Scientist: The target is the SUEL-type lectin domain of beta-galactosidase 13 from Arabidopsis thaliana. Its site spans helices, strands and loops, and the binder is an antibody Fv.

The target sequence is: DDVHLTANLKCSGTKKISAVEFASFGNPNGTCGNFTLGSCNAPVSKKVVEKYCLGKAECVIPVNKSTFEQDKKDSCPKVEKKLAVQVKCG

The starting binder is: VH: QVQLVQSGAEVKKPGASVKVSCKASGYTFKYYFLHWVRQAPGQGLEWMGRIYNGDGDTKYAPRLQDRVTMTRDTSTSTVYMELSSLRSEDTAVYYCAREKGFFSGLEYWGQGTTVTVSS VL: DVVMTQSPLSLPVTLGQPASISCKSSQSLWLYEDWYLLNWFQQRPGQSPRRLIYEASNRASGVPDRFSGSGSGTDFTLKISRVEAEDVGVYYCMQNLQEPYTFGQGTRLEIK

The two are predicted to dock like this:
């Protein structure tokens, strides 16, 4: 358990996270509103973010391999992994 | 070393409530889901629900939704499961189990807590 | 709810011989690509369940290589290549694709 990074998402007011518009754990490109997948992407990234966040006003997601990958083969073992997430509040 | 240590055995009357604890150690408590699974004598396993320890979000099995409550205390790394309006068919061993991420399953289990409901 | 059905429910086996347990789900357990969210647990007498296999075919840490899992879609199999005395117990499949998580009825493995 070496969680040193978290992604903290919060909707304003009484709104809740109604959709996950983009999620990629790996080497995604771009910035908010313009995210794209990189060559390395944990395939269940969106489903994992949905489990942590969907329907909530705020959520905290651990950003590490154990949360997004298991002991599955890692096709990009030398890539420094990061998480890009974009949600819709409603 | 991941450990889940549960509270001791309980004997209860029908209609009462029981609260079982599960104390976690060896990992960062607030980033994991804890599940409860019970097993009636001589029977199989029944999933009761789970709690995300980071924010306390819960999901319960529909059959038990009206009677089960799960809470956690992050300061003591402990999850509680309370089952109310006990019936004789609630007699079972109650297990807590940890899940990391969406797809890891129930990889670590507590030792179990026997709850006996008898008139 | 996803219904999980195991067969056989009782499995007497001679020491050193192979054993095979079937688990069928009422709907596909496919997540994506070749990932199926099907787990196998062993429960020895008087003990908590112990995870043997996750994602249908991945052996959990510390589990002997005589245990293997296979299958896809709705049909899954746990195999023990050479049954040992310590393998006595009840084996359960469980799906974790959707909540509520559901278990098979269990297969009692005994040495005959």
């Amino acid at each position: 358990d070496d969680v040193h990074l978290t992604a903290n998402l919060k909707c304003s007011g009484t709104k809740k996270i109604s959709a996950v518009e983009f999620a990629s754990f790996g080497n995604p490109n771009g910035t908010c509103g313009n995210f794209t997948l990189g060559s390395c992407n944990a395939p269940v990234s969106k489903k994992v973010v949905e489990k942590y966040c969907l329907g909530k006003a705020e959520c905290v997601i651990p950003v590490n391999k154990s949360t997004f990958e298991q002991d599955k083969k890692d096709s990009c073992p030398k890539v420094e992994k990061k998480l890009a997430v974009q949600v819709k509040c409603g | 070393q991941v450990q889940l240590v549960q509270s001791g055995a309980e004997v209860k009357k029908p209609g009462a409530s029981v609260k079982v604890s599960c104390k976690a150690s060896g990992y960062t408590f607030k980033y994991y889901f804890l599940h409860w699974v019970r097993q009636a004598p001589g029977q199989g396993l029944e999933w009761m629900g789970r709690i995300y320890n980071g924010d306390g979000d819960t999901k319960y099995a529909p059959r038990l939704q009206d009677r089960v409550t799960m809470t956690r205390d992050t300061s003591t790394s402990t999850v509680y499961m309370e089952l109310s309006s006990l019936r004789s068919e609630d007699t079972a061993v109650y297990y807590c189990a940890r899940e990391k991420g969406f797809f890891s399953g129930l990889e670590y289990w507590g030792q179990g807590t026997t709850v006996t409901v008898s008139s | 709810d996803v219904v999980m059905t195991q067969s056989p429910l009782s499995l007497p086996v001679t020491l050193g011989q192979p054993a095979s347990i079937s688990c069928k789900s009422s709907q596909s357990l496919w997540l994506y690509e070749d990932w199926y969210l099907l787990n196998w647990f062993q429960q020895r007498p008087g003990q908590s369940p112990r995870r043997l296999i996750y994602e249908a075919s991945n052996r959990a840490s510390g589990v002997p290589d005589r245990f293997s899992g296979s299958g896809s879609g709705t049909d899954f199999t746990l195999k023990i290549s050479r049954v040992e005395a310590e393998d006595v117990g009840v084996y359960y499949c469980m799906q974790n694709l959707q909540e509520p998580y559901t278990f098979g009825q269990g297969t009692r493995l005994e040495i005959k």

Colleague: The structures and every shift in binding are computed, not measured. H: and L: mark the binder's heavy and light chains, each numbered sequentially, and target residues have no prefix. Each design is compared with the parent sequence, the best so far.

Scientist: H:Ser104, in CDR-H3, has no lasting contact with the target. Briefly, what does H:S104L do to binding?

Colleague: No effect is predicted. Leucine reaches Gln70, but the binder shifts, gaining contact with His4 while L:Leu31 leaves Val44. The gains and losses may cancel.

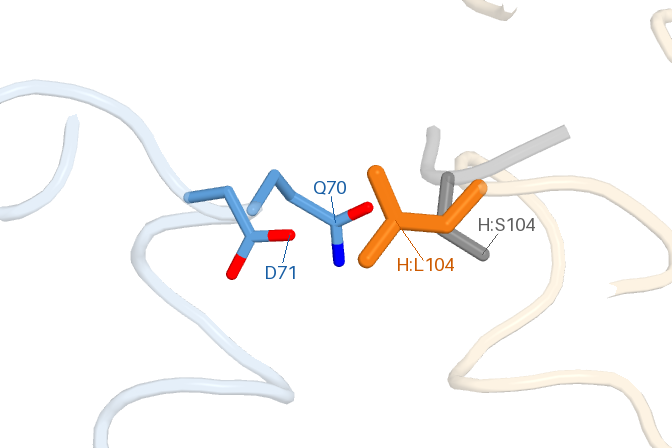
H:S104L beside Gln70 and Asp71, with the old side chain gray, the new one orange and target residues blue. These views use one predicted model apiece and draw its polar contacts as dashes; the text goes by what most predictions agree on, which may be fewer bonds.

Scientist: H:Phe103 grazes Val48, and L:Tyr32 rests on Pro43 and Val44. Relative to the parent sequence, would H:F103N/L:Y32F be expected to raise or lower binding?

Colleague: Neither, most likely. Asparagine hydrogen-bonds to Lys51, and phenylalanine keeps the tyrosine's contacts, which suggests they depend mainly on the ring.

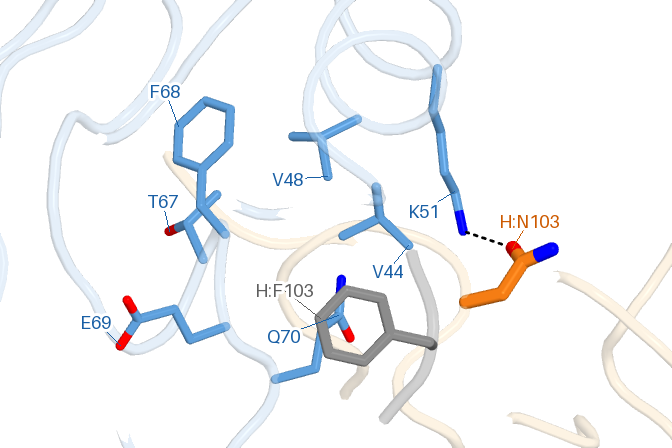
H:F103N with nearby target residues, including Val48 and Lys51.

Scientist: The framework residue L:Trp35 lies against Val44 and Lys72. Is L:W35F affinity-enhancing, affinity-reducing or affinity-neutral?

Colleague: Affinity-neutral, as modelled. The binder moves, and phenylalanine meets Gln70 and Lys73 instead. A smaller aromatic ring seems an adequate substitute.

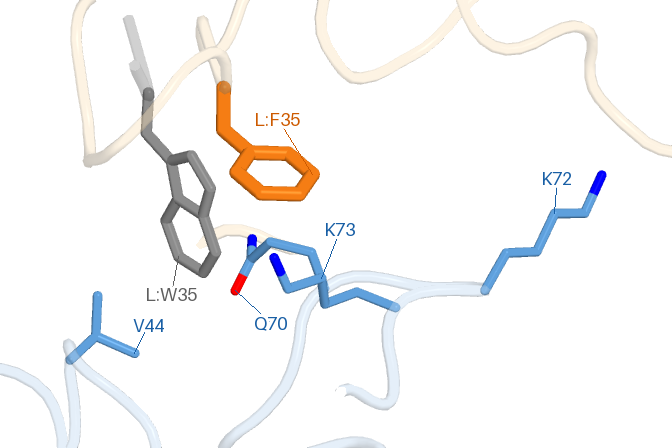
L:W35F among target residues Val44, Gln70, Lys72 and Lys73.

Scientist: H:Phe102 leans on Lys51, and L:Trp35 still covers Val44 and Lys72. Is the binder improved by H:F102Y/L:W35E?

Colleague: It appears not; predicted binding worsens. Tyrosine adds a hydrogen bond to the Lys51 backbone and touches Tyr52. Glutamate forms a salt bridge with Lys72 but gives up Val44. An exposed charge pair may not repay the lost aromatic surface, though either change could be responsible.

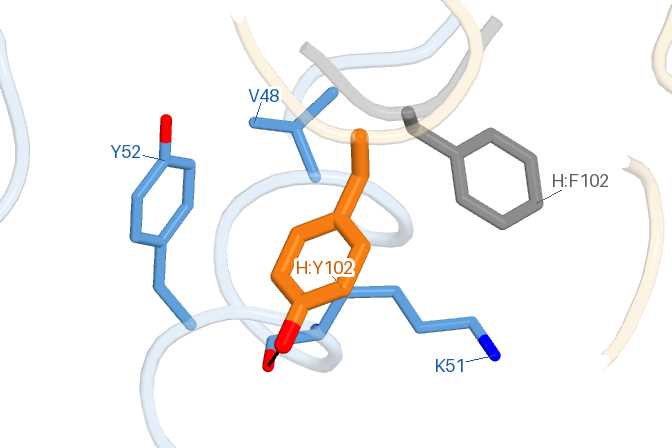
H:F102Y beside target residues Val48, Lys51 and Tyr52.

Scientist: Tell me plainly whether L:W35D, replacing that same ring on Val44 and Lys72, helps or harms binding.

Colleague: Harms, by the prediction. No reliable bound arrangement emerges, so there are no contacts to interpret. Since phenylalanine is tolerated, I infer that a short, charged side chain cannot supply the packing needed here.

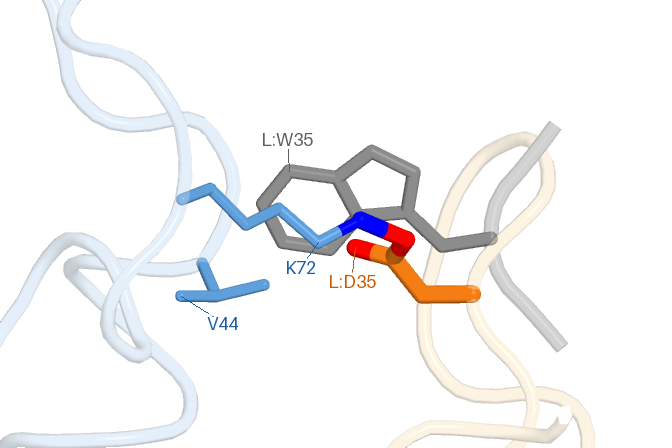
The position of L:W35D, with target residues Val44 and Lys72.

Scientist: H:Tyr31, in CDR-H1, touches Val3, Thr6 and Pro62, and its backbone hydrogen-bonds to Tyr52. What does H:Y31F/L:W35D do, again removing the tryptophan from Val44 and Lys72?

Colleague: It probably impairs predicted binding. In a shifted pose, phenylalanine meets His4, Thr6 and Pro62, and aspartate pairs with Lys72. The aspartate is the likelier culprit, given its result alone.

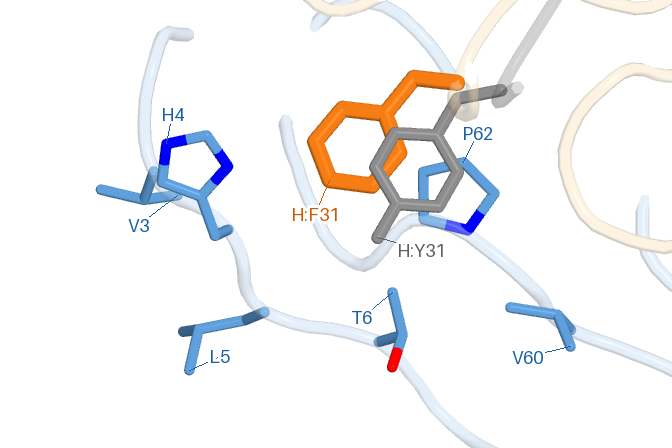
H:Y31F with target residues including His4, Thr6 and Pro62.

Scientist: Back at H:Phe103, with its faint touch on Val48, would H:F103R raise or lower binding?

Colleague: It is expected to leave binding unchanged. The binder repositions, and arginine lies along Val44 and Gln70, close to Lys73. Repulsion between those positive charges may offset the added contact.

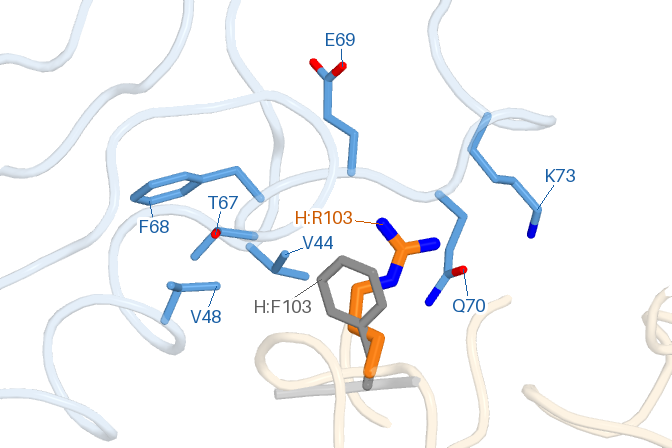
H:F103R with target residues including Val44, Gln70 and Lys73.

Scientist: H:Lys100, in CDR-H3, sits against Ser66. How would you categorise H:K100Y?

Colleague: Affinity-neutral in the prediction. Tyrosine hydrogen-bonds to Asn64, Ser66 and Thr67. Such polar groups also bond well to water, so exchanging partners may gain little.

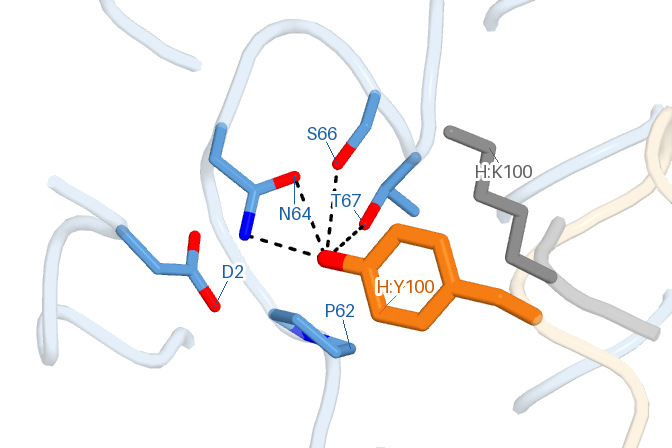
H:K100Y with target residues including Asn64, Ser66 and Thr67.

Scientist: Is the binder improved by H:S104T, where serine has no steady partner on the target?

Colleague: It appears not; computed binding stays about level. Threonine finds no steady partner either, and new contacts from H:Thr28 and H:Tyr32 to Asp2 seem to add little.

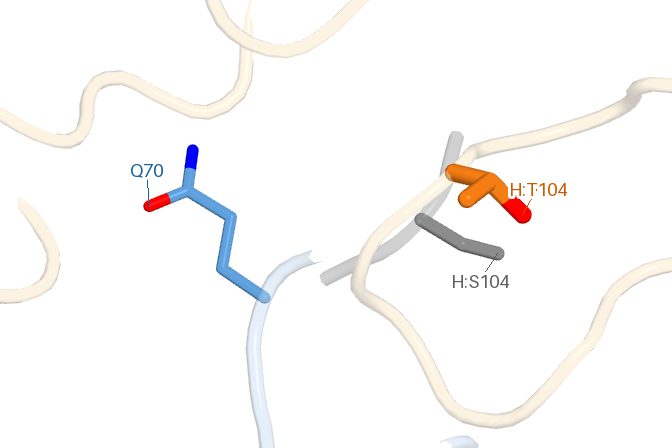
H:S104T shown with target residue Gln70.

Scientist: Does H:Y31F alone help or harm, at the ring touching Val3, Thr6 and Pro62?

Colleague: Neither, really, as predicted. Phenylalanine keeps those neighbours and adds His4, but the pose shifts, bringing H:Arg50 near the like-charged Lys56 and taking L:Leu31 off Val44. These effects may balance.

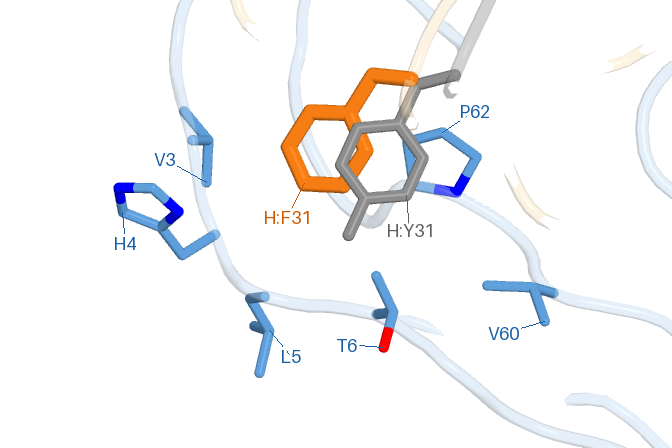
H:Y31F with target residues including Val3, His4, Thr6 and Pro62.

Scientist: L:Tyr54 in CDR-L2 only brushes Asp71, as the framework's L:Asn58 does Lys72. Briefly, L:Y54A/L:N58W and binding?

Colleague: It is predicted to impair it. The binder has no dependable placement, so contacts cannot explain the loss. Removing one ring or making room for a larger one could each be costly.

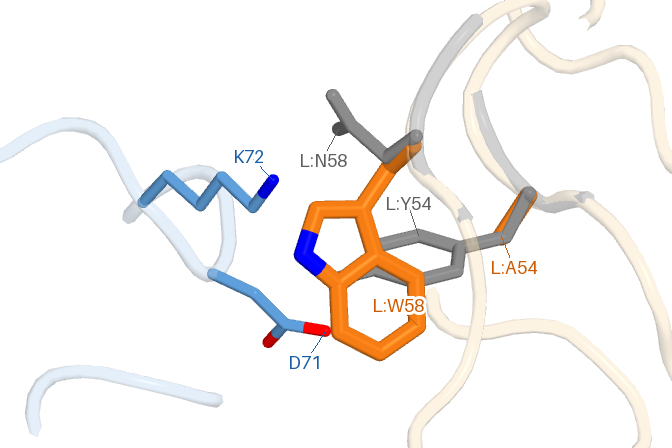
L:Y54A/L:N58W near target residues Asp71 and Lys72, with the old binder laid onto the new pose.

Scientist: The parent sequence is still the starting one, with H:Lys100 against Ser66. Would H:K100I be expected to raise or lower binding?

Colleague: Raise it, most likely, and this becomes the parent sequence. Isoleucine keeps the Ser66 contact, while L:Tyr101 gains a hydrogen bond to Lys51. A compact, branched side chain may settle the loop better than flexible lysine or bulky tyrosine.

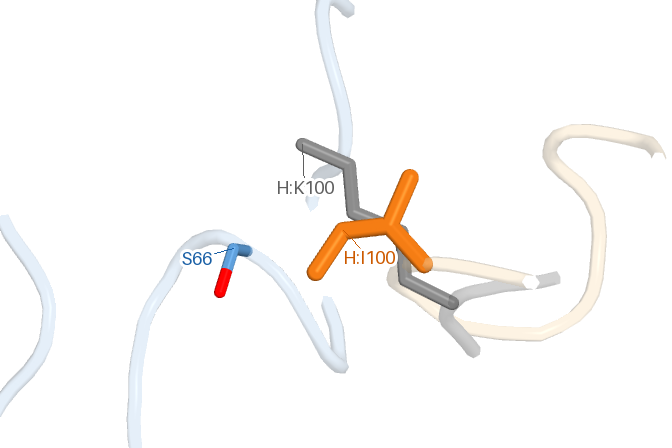
H:K100I beside target residue Ser66.

Scientist: Now H:Tyr31 contacts His4, Thr6 and Pro62 and hydrogen-bonds to the His4 backbone, while H:Gly101 skims Thr67. Which category fits H:Y31F/H:G101A?

Colleague: Affinity-reducing, as computed. Phenylalanine lies on Val3, Thr6 and Pro62, and alanine hardly reaches Thr67 and Gln70. H:Glu99 loses its salt bridge to Lys51, H:Phe102 leaves Val48, and L:Tyr54 loses a hydrogen bond to Asp71. Perhaps the added methyl group disturbs a loop shape that glycine allows.

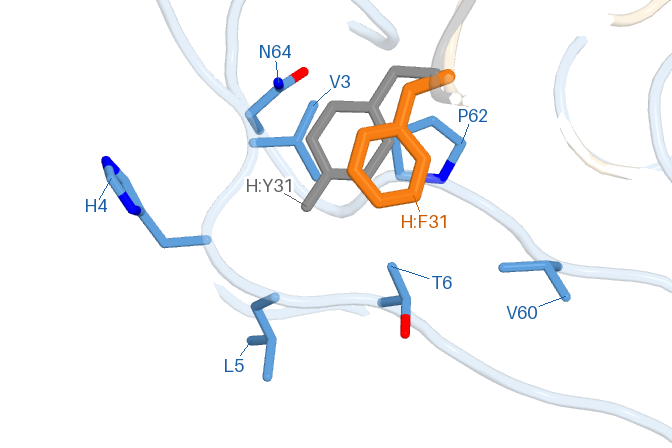
H:Y31F with target residues including Val3, Thr6 and Pro62.

Scientist: In the parent sequence, L:Tyr54 rests on Asp71 and hydrogen-bonds to it. Is the binder improved by L:Y54D?

Colleague: Apparently not; predicted binding barely moves. Aspartate puts a negative charge beside Asp71, and packing against Val44, Lys47 and Val48 thins. New hydrogen bonds to Asp2 and the Val3 backbone might compensate, but the contacts don't clearly explain the tolerance.

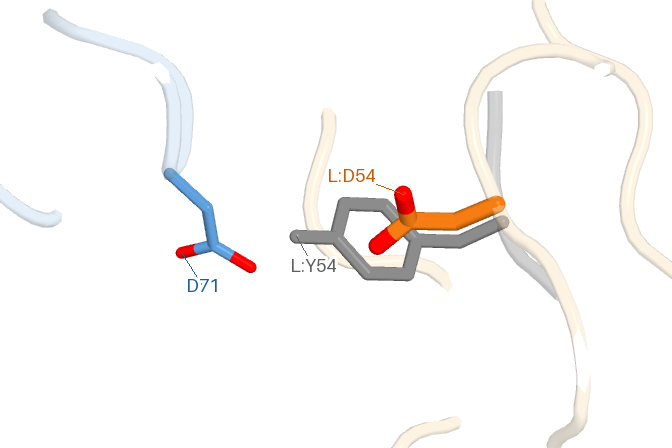
L:Y54D beside target residue Asp71.

Scientist: With H:Ile100 in place and H:Tyr31 bonded to the His4 backbone, tell me plainly whether H:Y31F alone helps or harms.

Colleague: It helps slightly in the prediction, and joins the parent sequence. Phenylalanine gives up that bond but contacts Val3, His4, Thr6 and Pro62. Since the same change is neutral in the starting binder, its small benefit seems to depend on context. This also points to H:G101A as the harmful half of the earlier pair.

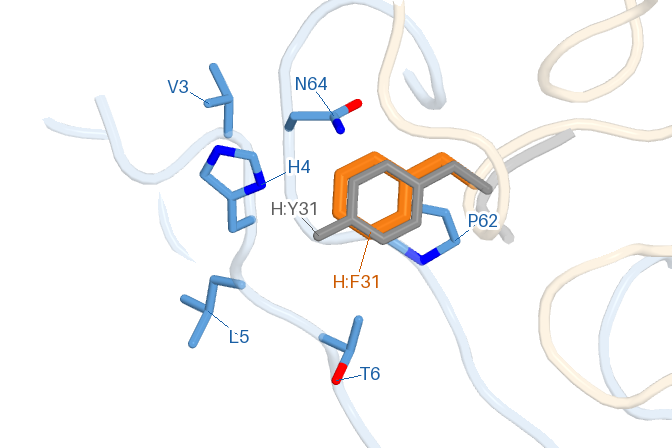
H:Y31F with target residues including Val3, His4, Thr6 and Pro62.

Scientist: H:Leu34, in CDR-H1, has no stable target contact, and H:Phe103 now lies against Val44 and Gln70. What does H:L34I/H:F103K do to binding?

Colleague: It improves it, as modelled, and both changes are kept. Isoleucine makes no stable contact either, while lysine reaches Ser66 and forms a salt bridge with Asp71. Lysine thus finds an opposite charge where arginine, in the starting binder, meets a like one. That may explain the gain, but H:Ile34 could act indirectly, and neither change is tested alone.

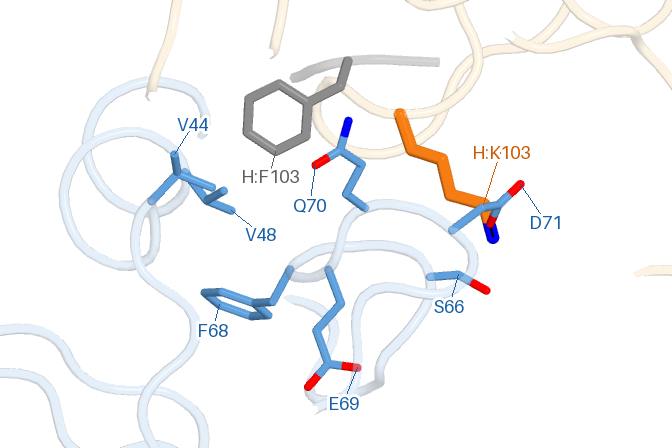
H:F103K with target residues including Val44, Ser66, Gln70 and Asp71.

Scientist: Which design is best overall?

Colleague: The one carrying H:Y31F/H:L34I/H:K100I/H:F103K. It is predicted to bind far better than the start, with moderate confidence in the modelled interface.

Its sequence is: VH: QVQLVQSGAEVKKPGASVKVSCKASGYTFKFYFIHWVRQAPGQGLEWMGRIYNGDGDTKYAPRLQDRVTMTRDTSTSTVYMELSSLRSEDTAVYYCAREIGFKSGLEYWGQGTTVTVSS VL: DVVMTQSPLSLPVTLGQPASISCKSSQSLWLYEDWYLLNWFQQRPGQSPRRLIYEASNRASGVPDRFSGSGSGTDFTLKISRVEAEDVGVYYCMQNLQEPYTFGQGTRLEIK

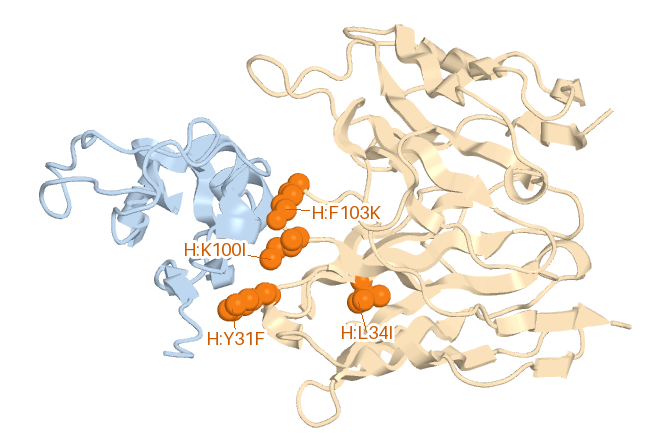
The whole final complex, with the target pale blue, the binder pale orange and side chains that differ from the start as orange spheres.

Scientist: So what does this target want from a binder?

Colleague: The predictions favor aromatic packing flanked by matched charges. H:Phe31 covers His4, Thr6 and Pro62, H:Phe33 and H:Tyr52 meet the target's Tyr52, and H:Phe102 lies along Lys47, Val48 and Lys51. L:Leu31 and L:Tyr32 cover Val44, and L:Trp35 is best kept aromatic. The acidic H:Asp55 and H:Asp57 pair with Lys56, H:Glu99 with Lys51, and L:Asp34 with Lys73.

In CDR-H3, they favor the branched, nonpolar H:Ile100, the small H:Gly101 and a positive H:Lys103 facing Asp71, the last supported only together with H:Ile34. They argue against an acid in place of L:Trp35, alanine in place of H:Gly101, and the L:Y54A/L:N58W pair. Extra hydrogen bonds or salt bridges do not reliably improve predicted binding, so weigh each against the packing it displaces.